Designing a minibinder for a Streptomyces anti-sigma factor antagonist

A lone methionine stands out among the leucines, serines and arginines of the binding site on this target, an anti-sigma factor antagonist from Streptomyces. An 83-residue minibinder lays two helices against this largely helical surface. All structures and binding effects described here are predicted; none is measured.

Target sequence: MSDEPQLAVEHVGDTGTVVAVTGEIDYHSSPVLRTGVGELIAEGHHHLVLDMSGVSFCDSSGLSTLVGLWHRARAAGGSLTLAAVSDRLARLLRMTGLDQILVVDAGTEEALARLRGGGGGGGGSGGGSDI

Starting binder: DEDEDEDEDEEEKKKYIILALKVLLLLWRDGGMDKEDIKKILQNVAKNTKDPDVVRVAQEAINNRPDDLEEYIKKLKKIVLSQ

Modelled complex:
């Protein structure tokens, strides 16, 4: 009954938008995340921090949705960062190699500090050039 | 007592390879794939296996581009699950 994810949106001045995600992200619930975050991007909120501390489960549908949203934010000239991922989700990202695509910070404060200090271009994944 | 996990690490890697391939398939079907993302995922698959057939098919998928990336993903999944 209440297995849909909850999205709580907080705009932090002009720095960025924090979206607190609570619940499970799977095949049935990923559209809620995709639509909700997608609408924020379309409305001009191009620097997004997803607070994942309330995410209890994330499968391949959830992971692919996160990558898709990351691409949409970057295509709009912005950024998307995952914050406060669980140890389990961090392991999934590391072991699948998706941590080389998605940007992860320890918490929303770190993600917002990154946005204030640098403006998000080329998030430093692997530190590599365009290779 | 320690280091008894080496064979278990291989089984765990197999599980994560399957997960990565599922993600790749879903991204392919949604049309949201960047060539670089495809390459990164497939390179990670090739790095986390000792099966030369998995390595070879992953390299082919990277090099021959995506007329039938779904076919490569399904083939990789079948090989990994048969081990």
């Amino acid at each position: 009954m209440s297995d849909e994810p909850q999205l709580a949106v907080e705009h932090v001045g002009d720095t960025g938008t924090v979206v607190a995600v609570t619940g499970e992200i799977d095949y049935h619930s990923s559209p809620v995340l995709r639509t909700g975050v997608g609408e924020l991007i379309a409305e001009g909120h191009h620097h997004l921090v997803l607070d994942m501390s309330g995410v209890s489960f994330c499968d391949s549908s959830g992971l692919s949705t996160l990558v898709g949203l990351w691409h949409r934010a970057r295509a709009a000239g912005g950024s998307l960062t995952l914050a406060a991922v669980s140890d389990r989700l961090a392991r999934l990202l590391r072991m699948t190699g998706l941590d080389q695509i998605l940007v992860v910070d320890a918490g929303t404060e770190e993600a917002l500090a990154r946005l204030r200090g640098g403006g998000g271009g080329g998030g430093g994944s692997g530190g590599g050039s365009d290779i | 007592d320690e280091d008894e996990d080496e064979d278990e690490d291989e089984e765990e890697k197999k599980k994560y390879i399957i997960l990565a391939l599922k993600v790749l398939l879903l991204l392919w079907r949604d049309g949201g794939m960047d060539k670089e993302d495809i390459k990164k995922i497939l390179q990670n698959v090739a790095k986390n296996t000792k099966d030369p057939d998995v390595v070879r098919v992953a390299q082919e998928a990277i090099n021959n581009r995506p007329d039938d990336l779904e076919e490569y993903i399904k083939k990789l999944k079948k090989i990994v699950l048969s081990q």

On the binder's first helix, Glu12 and Tyr16 meet target Arg91, while Leu19, Ala20, Val23, Leu26 and Leu27 form a nonpolar stripe. On the second, Asp37, Lys40, Ile41 and Asn44 face the target stretch from Met95 to Ile101. Each step makes two changes to the parent sequence, meaning the best binder so far.

Step 1. Problem: Make a call on aspartate in place of Gly31 with valine in place of Ile41: keep, cut, or indifferent? Solution: Cut; predicted binding worsens. In the parent, Gly31 has no steady partner and Ile41 rests against target Leu98 and Ile101. The variant has no reliable pose. Valine, one carbon smaller, may cover that nonpolar patch less well, although the two changes cannot be separated.

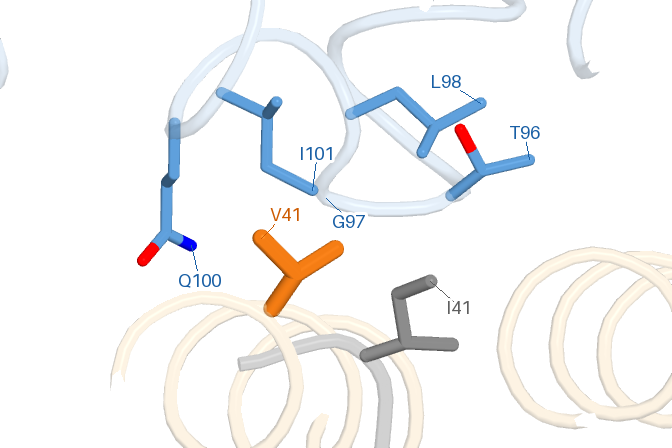
Valine in place of Ile41, overlaid on the parent's pose near target Leu98 and Ile101, with the old side chain gray, the new one orange and target residues blue. Dashes in these pictures mark polar contacts in a single prediction; a bond that most other predictions lack is treated as absent in the text.

Step 2. Problem: Should the variant with glutamine in place of Leu19 and isoleucine in place of Leu27 bind worse than the parent sequence? Solution: Yes, it is predicted to bind worse. Leu19 nestles among target Ser60, Leu63, Leu92 and Thr96, whereas polar glutamine only grazes Ser60, suggesting a lost hydrophobic anchor. Ile27 retains target Val67 but loses Ser64. The binder also shifts, and its Asp37 loses a hydrogen bond to target His71.

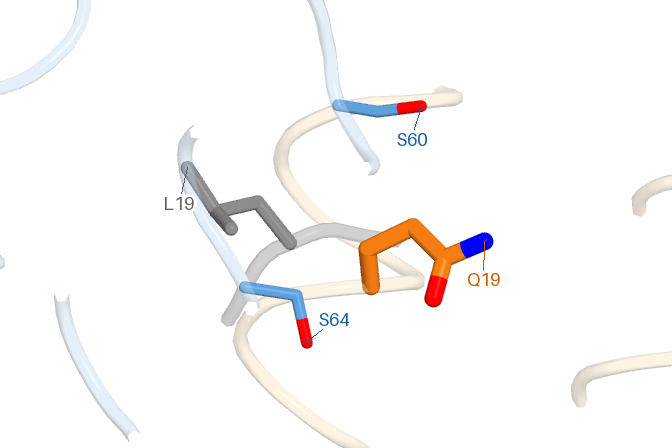
Glutamine in place of Leu19 near target Ser60 and Ser64, with the old binder overlaid on the new pose.

Step 3. Problem: Is asparagine in place of Tyr16, with glutamate in place of Ala20, predicted to strengthen or weaken binding? Solution: Predicted to weaken it greatly. Tyr16 hydrogen-bonds to target Arg91 and lies against Arg91, Leu92 and Met95, while Ala20 meets target Thr96. No dependable pose emerges, but removing the ring and putting a charge on the nonpolar face could both be costly.

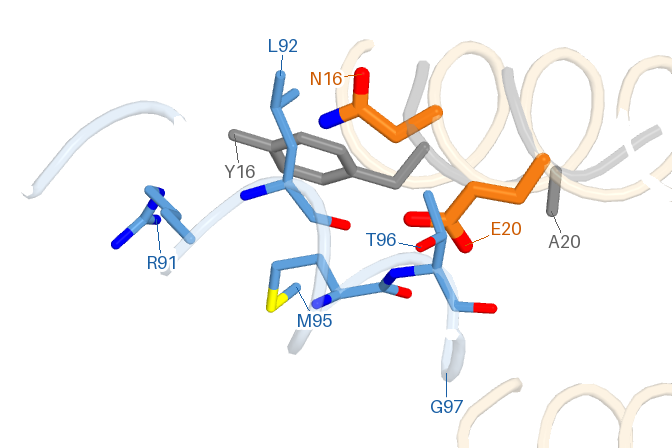
Asparagine in place of Tyr16 and glutamate in place of Ala20, overlaid on the parent's pose near target Arg91, Met95 and Thr96.

Step 4. Problem: Is methionine in place of Leu26, with glutamine in place of Asn48, predicted to improve on the parent sequence? Solution: No, it is a setback. Position 26 trades target Ser60 and Ser64 for Ser61, and loop position 48 loses a faint touch on target Met95. Binder Tyr16 gains target Thr96, while binder Leu27 loses target Ser64. These small exchanges do not clearly explain the result.

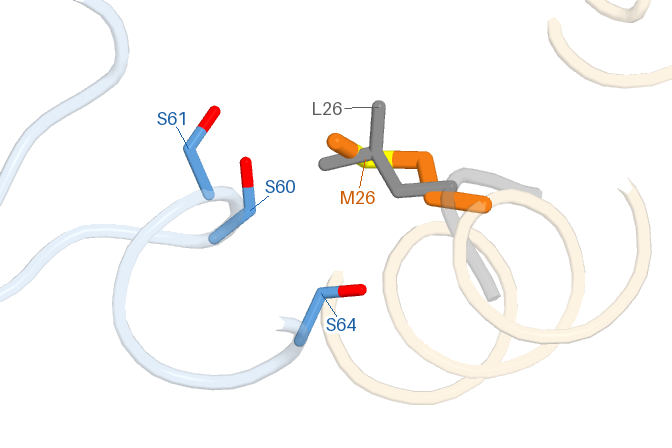
Methionine in place of Leu26 beside target Ser60, Ser61 and Ser64.

Step 5. Problem: Determine whether predicted binding rises with phenylalanine in place of Tyr16 and glycine in place of Lys22. Solution: No, it falls steeply. The variant cannot be placed with confidence. Phenylalanine lacks the hydroxyl that likely makes the hydrogen bond to target Arg91. Lys22 only brushes target Ser60, but a flexible glycine could loosen the first helix.

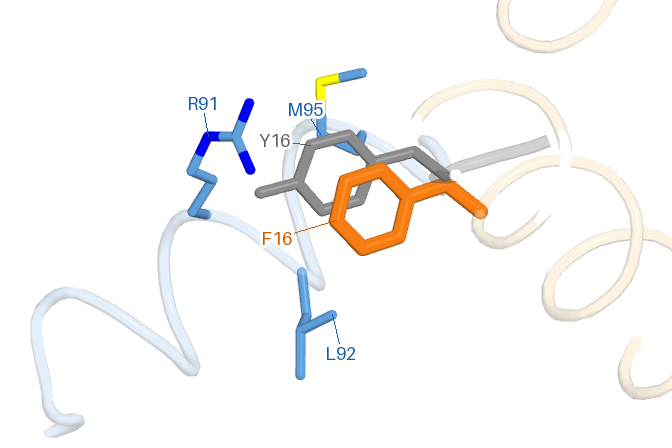
Phenylalanine in place of Tyr16 beside target Arg91, Leu92 and Met95.

Step 6. Problem: Keep, cut, or indifferent: methionine in place of Ala20 with glutamate in place of Asp34? Solution: Cut; predicted binding is far worse. Ala20 sits against target Thr96, while loop residue Asp34 scarcely reaches target His71. Methionine may be too bulky for alanine's space, though there is no trustworthy pose to confirm it.

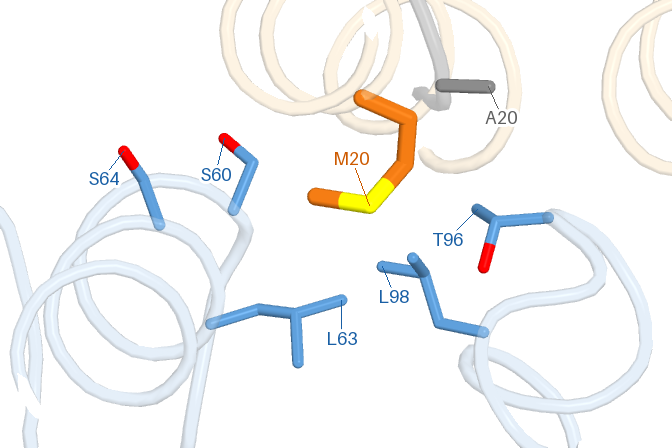
Methionine in place of Ala20 near target Leu63, Thr96 and Leu98.

Step 7. Problem: Should aspartate in place of Glu12 and alanine in place of Leu19 leave binding worse than in the parent sequence? Solution: Yes, it is predicted to be much worse. No convincing pose is found. The shorter aspartate may miss the salt bridge to target Arg91, and alanine probably cannot fill leucine's space by target Leu63 and Leu92.

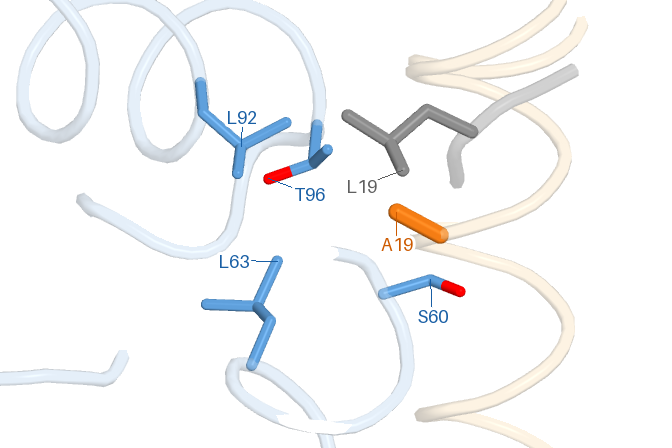
Alanine in place of Leu19 near target Ser60, Leu63, Leu92 and Thr96.

Step 8. Problem: Is alanine in place of Val23, with isoleucine in place of Leu27, expected to strengthen or weaken binding? Solution: Expected to weaken it. Val23 contacts target Ser60, Leu63, Ser64 and Leu98; alanine holds none of them steadily, probably leaving a central gap. Ile27 keeps only target Val67, and binder Asp37 loses its bond to target His71. New contacts from binder Lys13 and Asn48 to target Met95 apparently do not compensate.

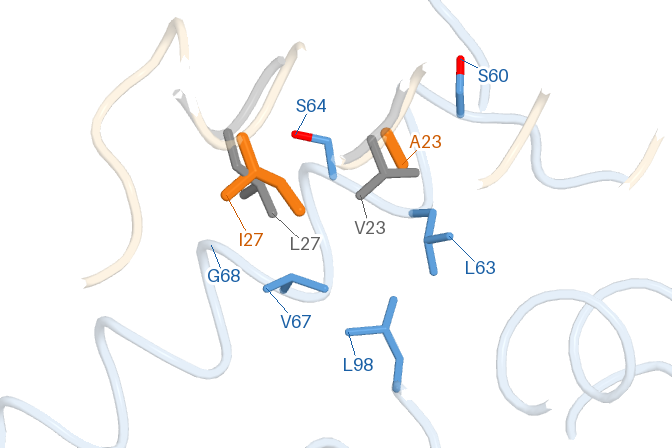
Alanine in place of Val23 and isoleucine in place of Leu27 near target Leu63, Ser64, Val67 and Leu98.

Step 9. Problem: Would phenylalanine in place of Lys22, with lysine in place of Glu36, be a predicted improvement? Solution: No, it is a large setback. Lys22 skims target Ser60, Glu36 has no lasting partner, and the variant's pose is uncertain, so the contacts leave this loss unexplained.

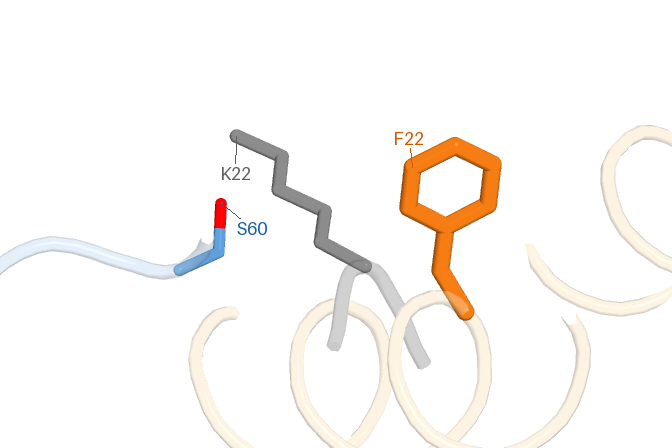
Phenylalanine in place of Lys22, overlaid on the parent's pose near target Ser60.

Step 10. Problem: Determine whether predicted binding rises with alanine in place of Leu27 and lysine in place of Glu36. Solution: No, it stays about flat, and the parent sequence stands. Alanine only grazes target Ser64 and Val67, where leucine packed. Lys36 comes near the like charge of target Arg74, and binder Asp37 loses its bond to target His71. Binder Met33 now settles on target Val67, which may offset those losses.

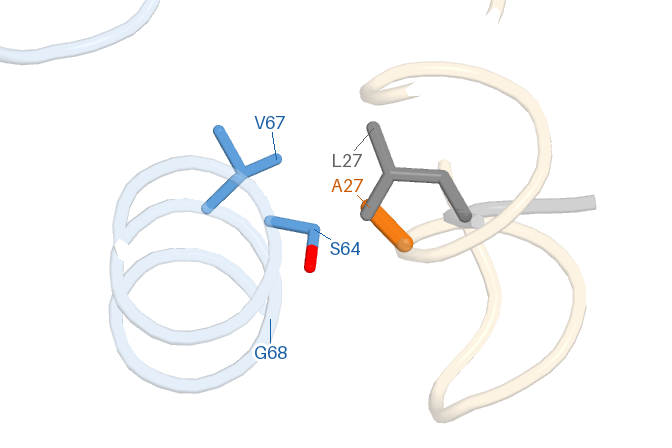
Alanine in place of Leu27 beside target Ser64, Val67 and Gly68.

Step 11. Problem: Make a call on tyrosine in place of Asp30 with isoleucine in place of Glu36: keep, cut, or indifferent? Solution: Cut; predicted binding worsens sharply. Neither original residue has a steady target contact, and the variant lacks a reliable pose. Removing two negative charges might reduce attraction to this arginine-rich site, but the contacts cannot establish that.

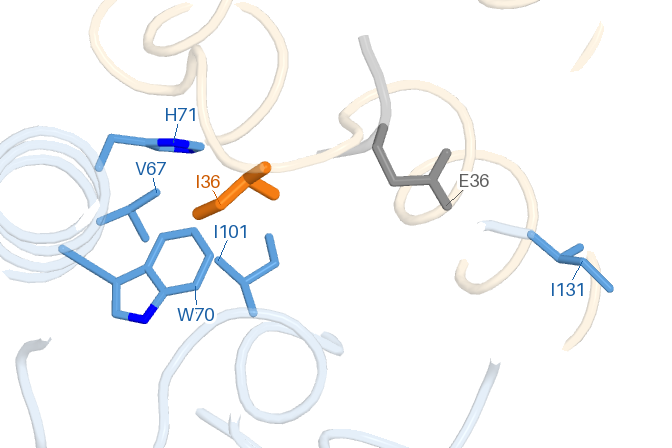
Isoleucine in place of Glu36, overlaid on the parent's pose near target Trp70, His71 and Ile101.

Step 12. Problem: Should the variant with glutamate in place of Asp30 and histidine in place of Asn44 bind worse than the parent sequence? Solution: No, it is predicted to bind better, and both changes carry forward. Asn44 hydrogen-bonds to the target backbone at Met95 and Thr96. Histidine bonds at Met95 and Gly97 and lies against Thr96 as well as Gly97, so its polar ring may add packing while preserving hydrogen bonding. Glu30 now just reaches target Arg34 and could also contribute.

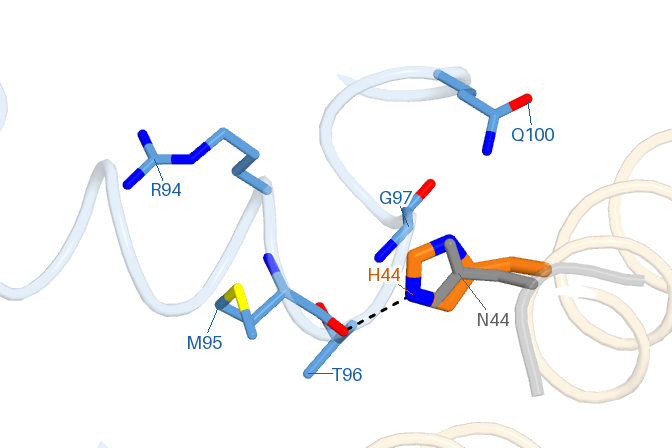
Histidine in place of Asn44 beside target Met95, Thr96 and Gly97.

Step 13. Problem: Is threonine in place of Val23, with phenylalanine in place of His44, predicted to strengthen or weaken binding? Solution: Predicted to weaken it. The more polar threonine keeps target Leu63 and Ser64 but loses Ser60 and Leu98. Phenylalanine covers target Met95 through Gly97 without histidine's backbone hydrogen bonds. Either loss could outweigh the contact that binder Ile41 gains with target Gly97.

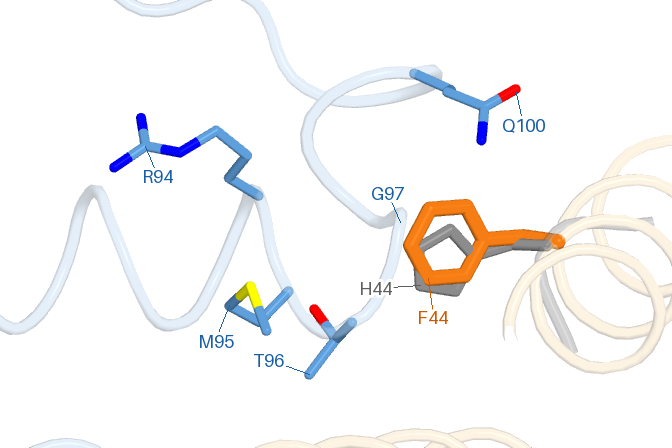
Phenylalanine in place of His44 beside target Met95, Thr96 and Gly97.

Step 14. Problem: Is methionine in place of Leu26, with aspartate in place of Gly31, predicted to improve on the parent sequence? Solution: No, it is roughly equal, so the parent stays. Leu26 touches only target Ser64 in this parent, and methionine adds Ser60 and Ser61. Binder Ile41 gains target Gly97, while Asp31, like glycine, finds no steady partner. The extra contacts seem to bring little here.

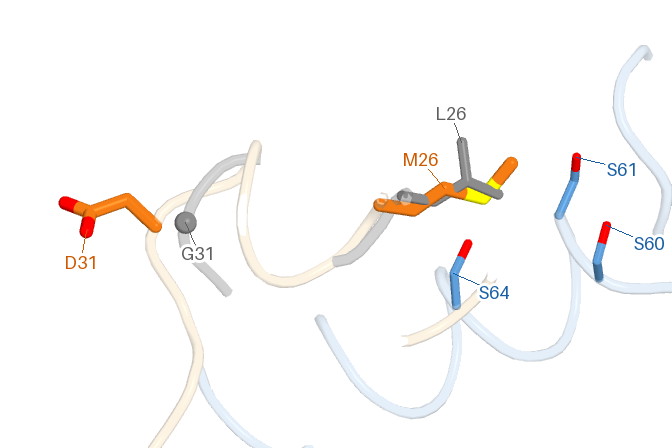
Methionine in place of Leu26 and aspartate in place of Gly31, with target Ser60, Ser61 and Ser64.

Step 15. Problem: Determine whether predicted binding rises with leucine in place of Met33 and phenylalanine in place of His44. Solution: No, it falls. Met33 lightly touches target Val67 and His71, and leucine brushes only His71. Binder Leu26 loses target Ser64. Phe44 again packs without bonding to the target backbone, a loss shared with step 13 that suggests those hydrogen bonds matter.

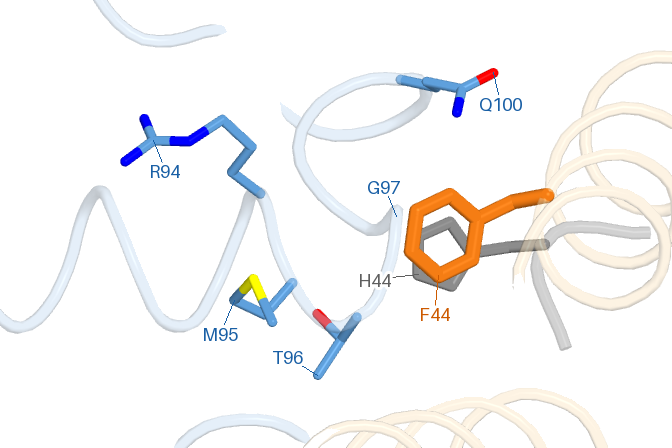
Phenylalanine in place of His44 near target Arg94, Met95, Thr96 and Gly97.

Step 16. Problem: Keep, cut, or indifferent: aspartate in place of both Glu12 and Lys40? Solution: Cut; predicted binding is far worse. In the parent, Glu12 pairs with target Arg91 and Lys40 leans on target Gln100. As in step 7, a variant carrying Asp12 has no dependable pose, hinting that glutamate's reach matters, though the charge reversal at position 40 may hurt too.

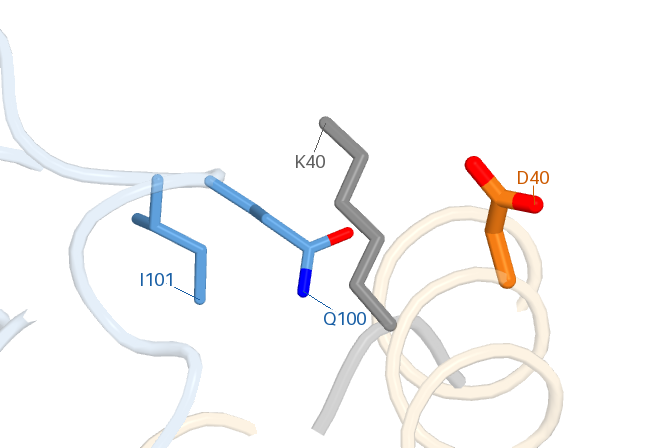
Aspartate in place of Lys40, overlaid on the parent's pose near target Gln100 and Ile101.

Step 17. Problem: Should alanine in place of Leu27 and aspartate in place of Gly31 leave binding worse than in the parent sequence? Solution: No, it is predicted to be better, and both changes are kept. Alanine still fits against target Ser64 and Val67. Where glycine had no steady contact, Asp31 forms a salt bridge with target Arg34 and rests on Gly68 and Arg72. Neither change brought a gain in its earlier pairings, so the smaller residue at 27 may let aspartate, one helical turn away, approach the arginines.

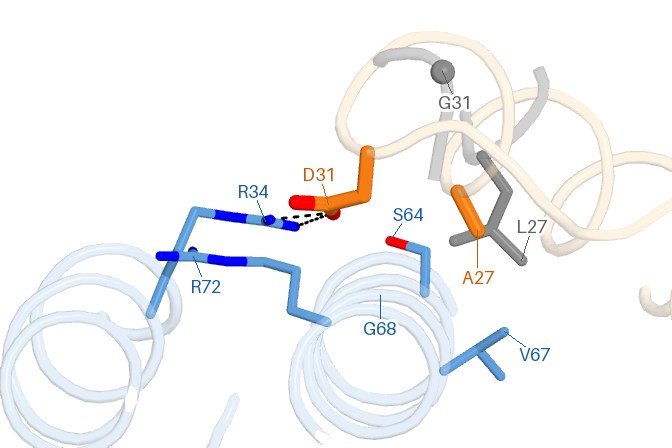
Alanine in place of Leu27 and aspartate in place of Gly31 near target Arg34, Ser64, Val67 and Arg72.

Step 18. Problem: Is phenylalanine in place of Tyr16, with glutamate in place of Asp31, expected to strengthen or weaken binding? Solution: Expected to weaken it greatly. Phenylalanine lies on target Leu92, Met95 and Thr96 but loses the hydrogen bond to Arg91. Glutamate keeps the salt bridge to target Arg34 but leaves Arg72, and binder Lys40 loses a bond to the backbone of target Gln100. Together with step 5, this points toward the tyrosine hydroxyl without isolating it.

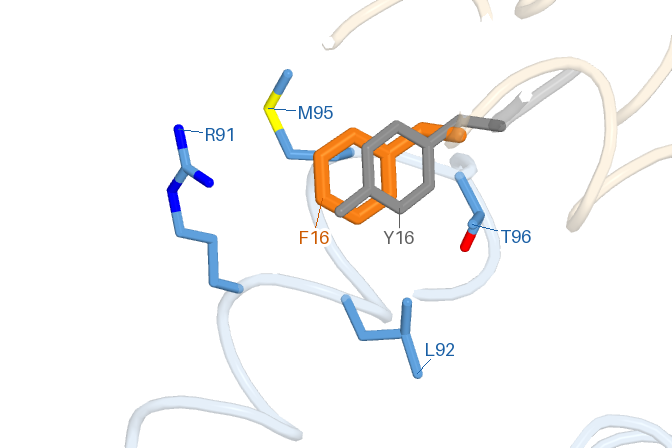
Phenylalanine in place of Tyr16 beside target Arg91, Leu92, Met95 and Thr96.

Step 19. Problem: Would methionine in place of Leu26, with leucine in place of Met33, be a predicted improvement? Solution: Yes, it is an improvement, and both changes join the parent sequence. Position 26 keeps target Ser64 and adds Ser61, while position 33 keeps target Val67 and adds His71. This broader packing may outweigh the loss of binder Lys40's bond to the backbone of target Gln100. Neither change gave a gain in earlier pairings, so their value probably depends on their neighbors.

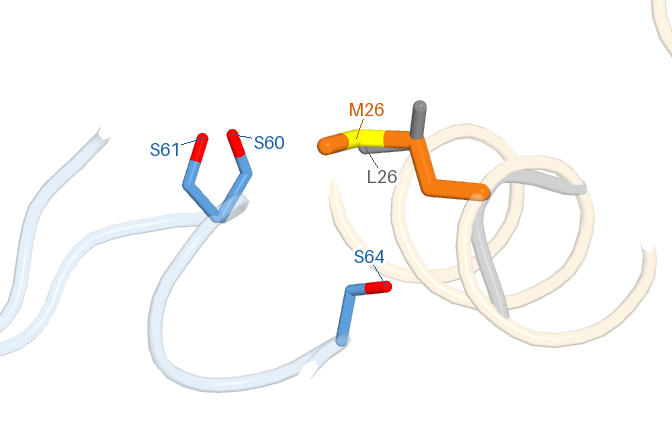
Methionine in place of Leu26 near target Ser60, Ser61 and Ser64.

The best design overall: DEDEDEDEDEEEKKKYIILALKVLLMAWREDGLDKEDIKKILQHVAKNTKDPDVVRVAQEAINNRPDDLEEYIKKLKKIVLSQ

It differs from the start by Met26, Ala27, Glu30, Asp31, Leu33 and His44. Its predicted binding is far better, and its interface is modelled with confidence.

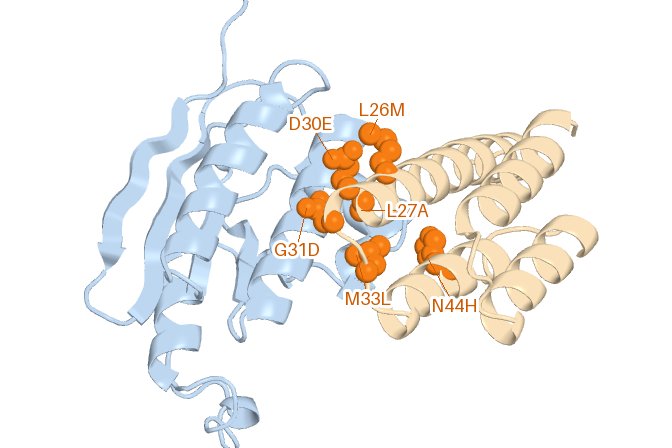
The whole final complex, with the target pale blue, the binder pale orange and side chains that differ from the start as orange spheres.

For this target, the predictions favor a nonpolar center. Binder Leu19 and Val23 cover the patch around target Leu63, Leu92 and Leu98, small Ala20 fits against target Thr96, and Ile41 meets target Leu98 and Ile101. Binder Met26 and Leu33 extend the packing, with a benefit seen only together and alongside Ala27 and Asp31.

Around that center, they favor well-placed polar groups: glutamate at 12 and tyrosine at 16 for target Arg91, histidine at 44 for the target backbone at Met95 and Gly97, and aspartate at 31, paired with alanine at 27, for target Arg34 and Arg72. Because the changes come in pairs, individual preferences remain inferences. The predictions argue against smaller or polar residues at 19 and 23, bulk or charge at 20, shorter side chains at 12 and 41, and rings that cannot hydrogen-bond at 16 and 44.